The target was ribosomal silencing factor RsfS, from Gammaproteobacteria.

Target sequence: MRTEDLLHCTLNDLSDLKAVNVRPIDVRKITPLADYMVIATGNSSRHVRSIAENLITHMKGRMVCPGGIEGDKDDEWVLVDLGDVIVHIMQQRTRDFYNLEKLWAPVYQDQDEEVALA

Starting antibody Fv, with each chain numbered sequentially: VH: QVQLVQSGAEVKKPGASVKVSCKAFGYSLNFVFLHWVRQAPGQGLEWVGWIYPVAGNTNYAQKFQGRVTMTRDTSISTAYMELSRLRSDDTAVYYCARPYEHGIALGIWGQGTMVTVSS VL: DIQMTQSPSSVSASVGDRVTIACRASESVSDYLNWYQQRPGKAPQLLIYAASKLASGVPSRFSGSGSGTDFTLTINSLQPEDFATYYCQQFSMDGTTFGGGTKLEIK

This is the structural model for those sequences.
Amino acid sequence: MRTEDLLHCTLNDLSDLKAVNVRPIDVRKITPLADYMVIATGNSSRHVRSIAENLITHMKGRMVCPGGIEGDKDDEWVLVDLGDVIVHIMQQRTRDFYNLEKLWAPVYQDQDEEVALA
Amino acid sequence: QVQLVQSGAEVKKPGASVKVSCKAFGYSLNFVFLHWVRQAPGQGLEWVGWIYPVAGNTNYAQKFQGRVTMTRDTSISTAYMELSRLRSDDTAVYYCARPYEHGIALGIWGQGTMVTVSS
Amino acid sequence: DIQMTQSPSSVSASVGDRVTIACRASESVSDYLNWYQQRPGKAPQLLIYAASKLASGVPSRFSGSGSGTDFTLTINSLQPEDFATYYCQQFSMDGTTFGGGTKLEIK
Repeated sequence: MRTEDLLHCTLNDLSDLKAVNVRPIDVRKITPLADYMVIATGNSSRHVRSIAENLITHMKGRMVCPGGIEGDKDDEWVLVDLGDVIVHIMQQRTRDFYNLEKLWAPVYQDQDEEVALA
Repeated sequence: QVQLVQSGAEVKKPGASVKVSCKAFGYSLNFVFLHWVRQAPGQGLEWVGWIYPVAGNTNYAQKFQGRVTMTRDTSISTAYMELSRLRSDDTAVYYCARPYEHGIALGIWGQGTMVTVSS
Repeated sequence: DIQMTQSPSSVSASVGDRVTIACRASESVSDYLNWYQQRPGKAPQLLIYAASKLASGVPSRFSGSGSGTDFTLTINSLQPEDFATYYCQQFSMDGTTFGGGTKLEIK
């Protein structure tokens, strides 16, 4: 599946389960490990779990096998590695604490690209 | 077995820098936030900051802004914390720690690295 | 900045006693509070998360309670291995803060 189609499917699956404040971030200039990072919020442990399970199930139905699934037992945070797209599904406190929106500012202000990517 | 293993003890003079390493075993360093926490002798725990290794993004406690740099080399599953312009009150055990099983609660800790700053 | 105040700074107790340790936040942290145990010369270990939930492998004699600003860690029927220092930790948008610690000593 092409990266843009994978991203579109990801955003739709998250929206279908009413994930809150879904934010895609283009990380192609930040890391060679993925093209996009998608950050979304679940309202509770159960909601985070439901969003993650729905995403994984639908991706498997599209013949996309997750490269890895990380997270906690109580679903405050789940990471789904879809290869070109990395998905973080977090409860609000975890999202606020990590504030991944900073990912854009430091990279674009750093002109030493060879050092940043090594 | 998920494990964090840190570099050995360091002795430094005031004004120098120190770089502590933390090697991850049993999981992908890339996708898990890594925290640094220090503890001065006989004192409590003090959060230094975190790094998100896949992106290299960091967040430092205000006290350490401008003196700490957290980096990683994902090819060898190793994170680093560098503290510059060392003072005697930077003498502490420095821990790396990660969230594990229970949200952002720090469930896996390295063994600690003693950094001694003395003239 | 949220300040965390632990009390008492030390407690002297005997095996089999019940001990309560308090942690107070300078402003509400809801239930975003963890407790850690640290034995001398060892790294901290997570005991309680989300104010009241036991971490994996933690004995049921440990319990946590509270929300907002006032939190307690209770240890029922102290065992020899429970003599250690205990820390609370809060999370906020400004970062994380540990309490000053409570040293639990054998009487």

Every structure and binding effect described here was computed rather than measured.

## Candidate 1

We began with heavy-chain Tyr52Asn and light-chain Ser92Leu. The tyrosine had rested against target Met37, His88 and Leu100, hydrogen-bonding to the histidine, while the serine only grazed target Phe97.

Predicted binding was weaker than for the starting design. The complex could not be modelled reliably, so loss of the ring's contacts was only a plausible explanation.

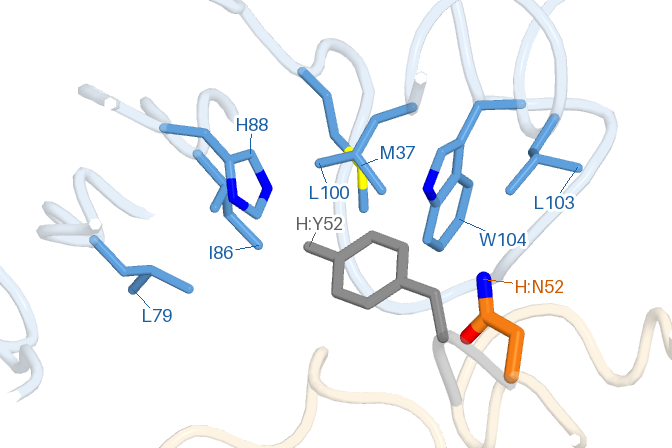
Heavy-chain Tyr52Asn near target Met37, His88 and Leu100, with the old side chain gray, the new one orange and target residues blue. Here and below, any dashes link polar atoms that lie close in one sampled model; the description keeps to bonds found in a majority of the models.

## Candidate 2

Heavy-chain Tyr52Val removed the same ring, this time alongside heavy-chain Asn59Tyr, at a position without lasting target contact.

This pair was far inferior by the score, and again no trustworthy binding geometry emerged. Both results suggested that heavy-chain position 52 needed a large side chain, although neither tested it alone.

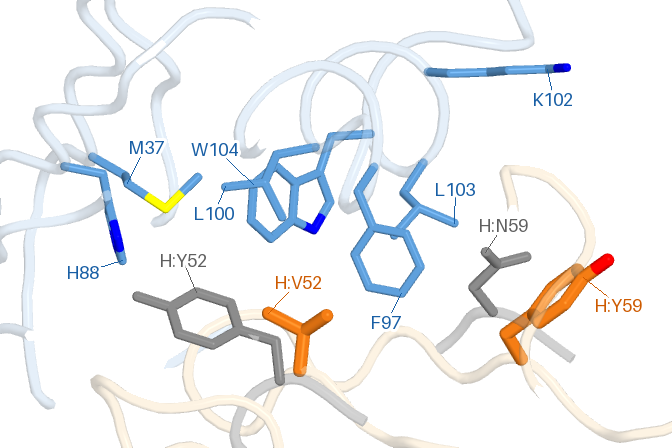
Heavy-chain Tyr52Val and Asn59Tyr with target Met37, His88, Phe97 and Leu100.

## Candidate 3

Next came heavy-chain His102Asp in CDR-H3, where the histidine had hydrogen-bonded to target Asp74.

The edit was predicted to be deleterious. The aspartate lay against target Glu76 and made a backbone hydrogen bond to target Thr94, but its loop neighbours lost their bonds to target Asp72 and Lys73. Adding negative charge beside this acidic stretch may have unsettled the loop.

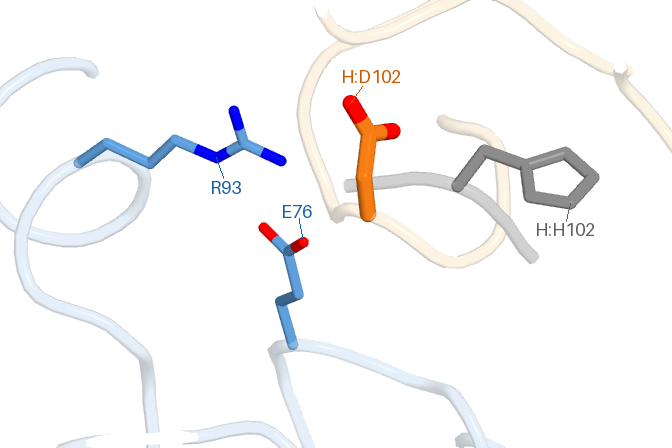
Heavy-chain His102Asp near target Glu76 and Arg93, with the old binder overlaid on the new pose.

## Candidate 4

What about heavy-chain Trp50Thr? This CDR-H2 tryptophan had leaned on target Phe97 and Tyr98.

Predicted binding was much weaker, so the starting design remained the current lead. There was no dependable model to inspect, but a small threonine probably could not replace a broad indole against two aromatic rings.

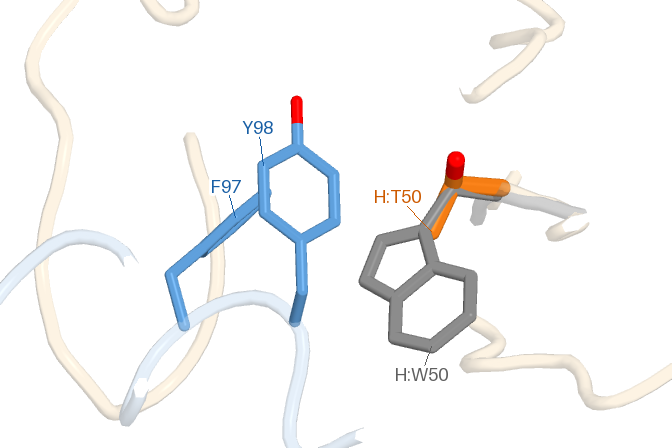
Heavy-chain Trp50Thr beside target Phe97 and Tyr98.

## Candidate 5

Heavy-chain Gly103Pro arrived with light-chain Phe91Glu. The glycine's backbone had hydrogen-bonded to target Asp72, and the phenylalanine had pressed against target Phe97.

Predicted binding was much stronger, and both edits entered the current lead. The antibody shifted, with the proline nestling against target Asp72, Glu76, Trp77 and Thr94 and forming a backbone hydrogen bond to target Tyr98. Heavy-chain Phe33 and Tyr52 reached target Leu103, although heavy-chain His35 lost its contacts. The glutamate hardly met target Phe97. Proline's added surface and rigidity seemed the likelier source of the gain, but it was never tested alone.

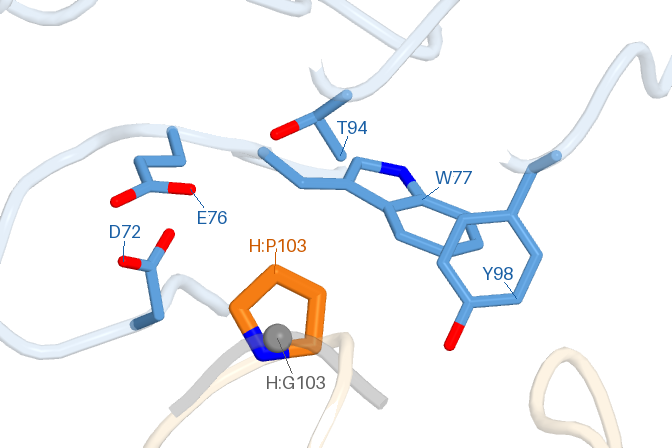
Heavy-chain Gly103Pro among target Asp72, Glu76, Trp77, Thr94 and Tyr98, with the old binder overlaid on the new pose.

## Candidate 6

Light-chain Glu91Met then replaced that new CDR-L3 glutamate, which had only skimmed target Phe97.

This candidate was superior by the score and became the current lead. Methionine settled against target Phe97, and heavy-chain His102 gained packing with target Glu76. A flexible, nonpolar side chain presumably suited the aromatic ring better than a carboxylate did.

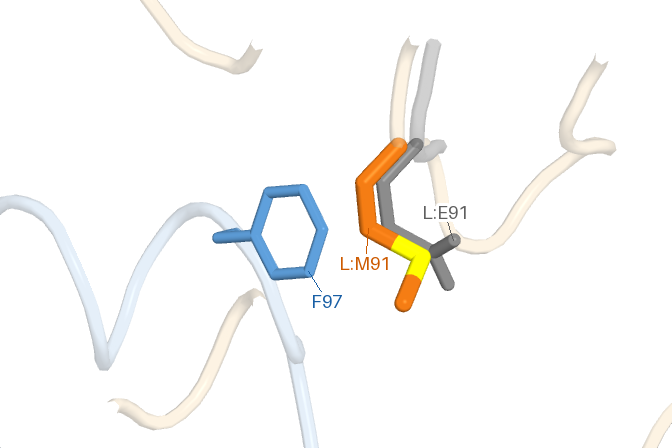
Light-chain Glu91Met beside target Phe97.

## Candidate 7

Here heavy-chain Val54His and Glu101Lys joined light-chain Ser56Asp. The valine had touched target Thr31 and Met37, with a backbone hydrogen bond to the threonine. The glutamate had lain against target Lys73, bonding backbone to backbone, and the serine had brushed that same lysine.

The combination was predicted to be strongly deleterious. The aspartate formed a salt bridge with target Lys73, but the new lysine lost the backbone pairing. The histidine kept its backbone bond while moving onto target Leu33 and Trp104, and heavy-chain Phe31 lost target Leu33 and Met37. The salt bridge apparently could not repay these disruptions.

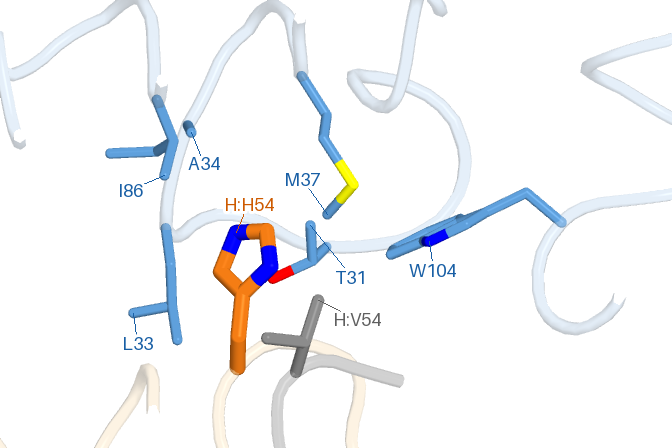
Heavy-chain Val54His near target Thr31, Leu33, Met37 and Trp104.

## Candidate 8

Heavy-chain Val54Ile revisited the valine beside target Thr31 and Met37, while light-chain Met93Pro replaced a side chain resting on target Phe97 and Tyr98.

Against the current lead, predicted binding was far weaker. The proline reached only target Phe97. The isoleucine kept the backbone bond and contacted target Leu33 and Met37, both of which heavy-chain Phe31 again lost. Crowding by isoleucine, proline's shorter reach, or both could have been responsible.

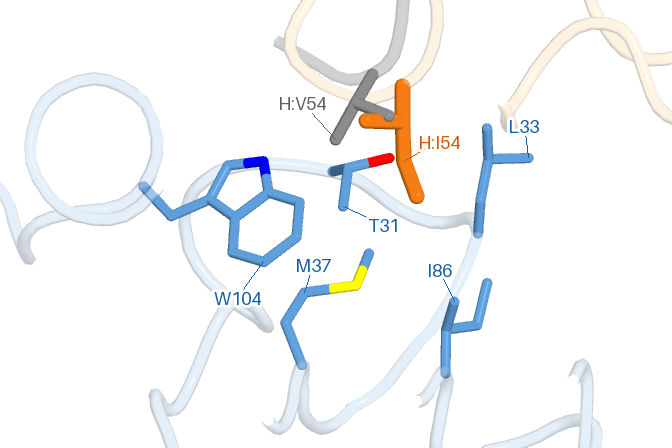
Heavy-chain Val54Ile with target Thr31, Leu33 and Met37.

## Candidate 9

Heavy-chain Ser28Thr added one methyl group to a CDR-H1 residue in marginal contact with target Glu70.

The result was inferior by the score. Threonine made no consistent target contact, heavy-chain Phe31 lost target Leu33, and heavy-chain Tyr52 lost a hydrogen bond to target Trp104. Branching near the backbone may have nudged the loop, but the local contacts offered no clear explanation.

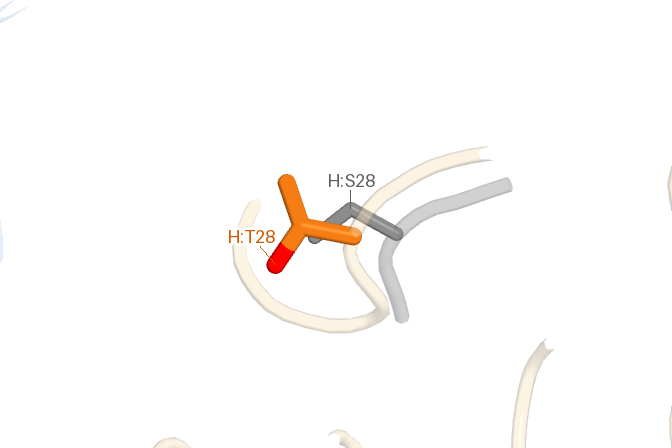
Heavy-chain Ser28Thr, with no target residue near enough to draw.

## Candidate 10

This candidate combined heavy-chain Val54Thr, Pro103His and Ile104Met. The valine had contacted target Thr31 and Met37, and the isoleucine target Phe97. The proline had sat among target Asp72, Glu76, Trp77 and Thr94, its backbone bonded to target Tyr98.

Together, the edits were predicted to be highly deleterious. The antibody moved, and the histidine merely grazed target Asp72 and Asp74. The threonine lay against target Leu33, and the methionine against target Thr94 and Phe97. Losing the proline's close fit was a likely cost, though inseparable from the other edits.

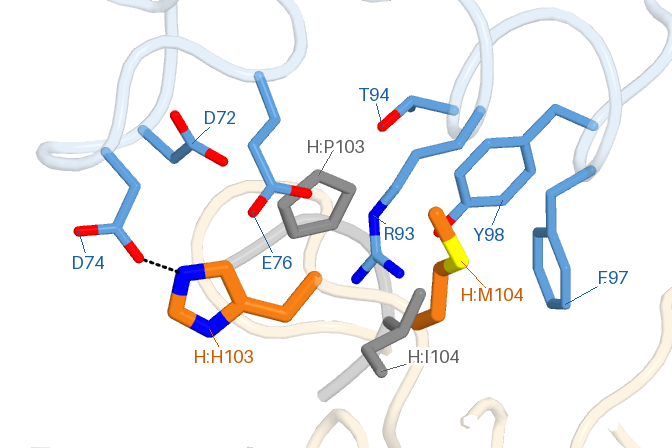
Heavy-chain Pro103His and Ile104Met near target Asp72, Asp74, Thr94 and Phe97.

## Candidate 11

We turned to heavy-chain Tyr27Phe and Phe31Asp, with light-chain Tyr32Lys. Heavy-chain Tyr27 had scarcely reached target Glu70, whereas heavy-chain Phe31 had covered target Leu33, Met37, Leu79 and Ile86. The light-chain tyrosine had contacted target Arg93 and Phe97, hydrogen-bonding to the arginine.

By the score, this candidate was far inferior. In a shifted complex, the aspartate sat near target Glu70 and Asp81. The lysine formed a salt bridge with target Glu76 but also approached target Arg93. Repulsion at both sites probably compounded the loss of hydrophobic contact.

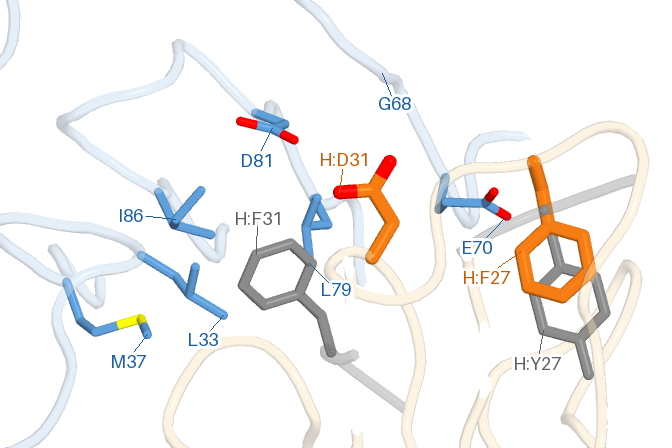
Heavy-chain Phe31Asp and Tyr27Phe with target Glu70, Leu79, Asp81 and Ile86.

## Candidate 12

Heavy-chain Ser28His and Phe33Glu followed. The serine had brushed target Glu70, and the phenylalanine had fitted against target Tyr98, Leu100 and Leu103.

Predicted binding came out much weaker. The histidine found no stable partner, the glutamate retained only target Tyr98, and heavy-chain Val54 lost its backbone bond to target Thr31. A charge was probably a poor match for the two leucines, although the histidine may also have contributed.

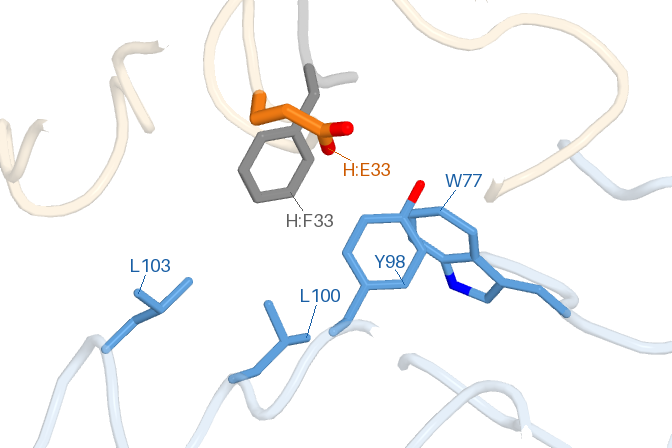
Heavy-chain Phe33Glu near target Trp77, Tyr98, Leu100 and Leu103.

## Candidate 13

Heavy-chain Phe31Arg and Val32Tyr accompanied the light-chain framework edit Tyr49Gln. The phenylalanine had covered the hydrophobic patch around target Leu79, the valine had just reached target Glu70, and the light-chain tyrosine had hydrogen-bonded to target Asp74.

This set was predicted to be deleterious. The arginine kept only target Leu79, and the glutamate lost the hydrogen bond. The new tyrosine met target Glu70 and Trp77, and light-chain Lys53 gained a salt bridge to target Glu76, but these gains apparently fell short of the losses.

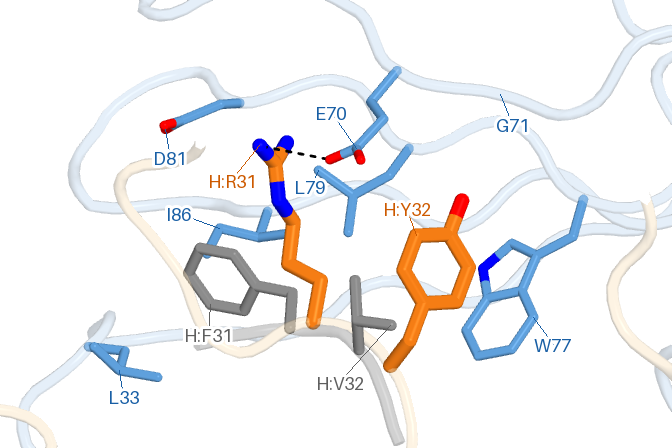
Heavy-chain Phe31Arg and Val32Tyr with target Glu70, Trp77 and Leu79.

## Candidate 14

Heavy-chain Leu29Phe, Phe31Tyr and His102Asp came together. The leucine had made no regular target contact, the phenylalanine had covered target Leu33, Met37, Leu79 and Ile86, and the histidine had rested against and hydrogen-bonded to target Glu76.

Predicted binding was stronger, and all three edits joined the current lead. The tyrosine retained target Met37, Leu79 and Ile86, the new phenylalanine stayed off the target, and the aspartate only skimmed target Arg93. Heavy-chain Ser28 gained a backbone hydrogen bond to target Glu70, while heavy-chain Phe33 and Val54 picked up target Trp77 and Leu33, respectively.

A resettled CDR-H1 may have helped, but no single edit could take the credit. Heavy-chain His102Asp alone had been inferior by the score in the starting design, so here it may have suited its altered surroundings or simply been carried along.

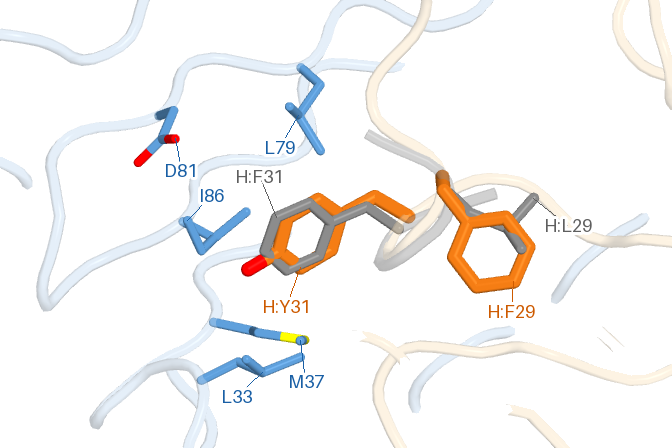
Heavy-chain Phe31Tyr and Leu29Phe near target Leu33, Met37, Leu79 and Ile86.

## The resulting design

Candidate 14 was the overall best, with a confidently modelled interface and much stronger predicted binding than the start. It carried heavy-chain Leu29Phe, Phe31Tyr, His102Asp and Gly103Pro, plus light-chain Phe91Met.

Its sequence: VH: QVQLVQSGAEVKKPGASVKVSCKAFGYSFNYVFLHWVRQAPGQGLEWVGWIYPVAGNTNYAQKFQGRVTMTRDTSISTAYMELSRLRSDDTAVYYCARPYEDPIALGIWGQGTMVTVSS VL: DIQMTQSPSSVSASVGDRVTIACRASESVSDYLNWYQQRPGKAPQLLIYAASKLASGVPSRFSGSGSGTDFTLTINSLQPEDFATYYCQQMSMDGTTFGGGTKLEIK

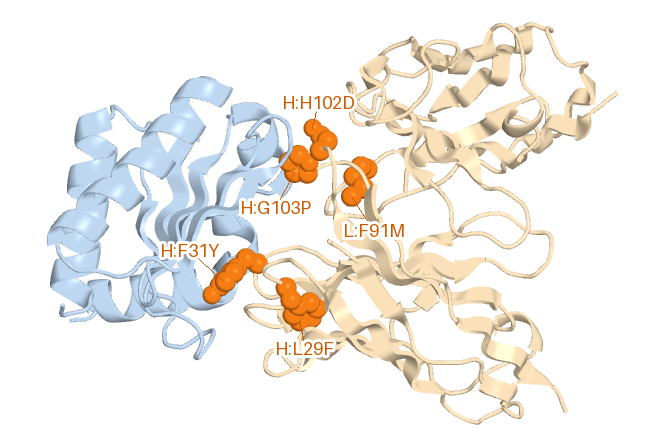
The whole final complex, with the target pale blue, the binder pale orange and side chains that differ from the start as orange spheres.

So what did RsfS want from a binder? The predictions favored aromatic side chains at heavy-chain positions 31, 33, 50 and 52, covering target Met37, Leu79 and Ile86 and the hydrophobic residues from target Tyr98 to Trp104. They favored proline at heavy-chain 103, tucked against target Trp77 and Thr94. Around target Phe97, they favored nonpolar or aromatic packing from heavy-chain Ile104 and light-chain Tyr32, Met91 and Met93.

Most of these preferences were inferred from combined edits, as was the case for keeping heavy-chain Val54, whose replacements all appeared in far inferior candidates. The predictions argued against enlarging heavy-chain Ser28, shrinking the central aromatics, placing charges on hydrophobic patches, or giving up close packing and backbone hydrogen bonds for a new salt bridge.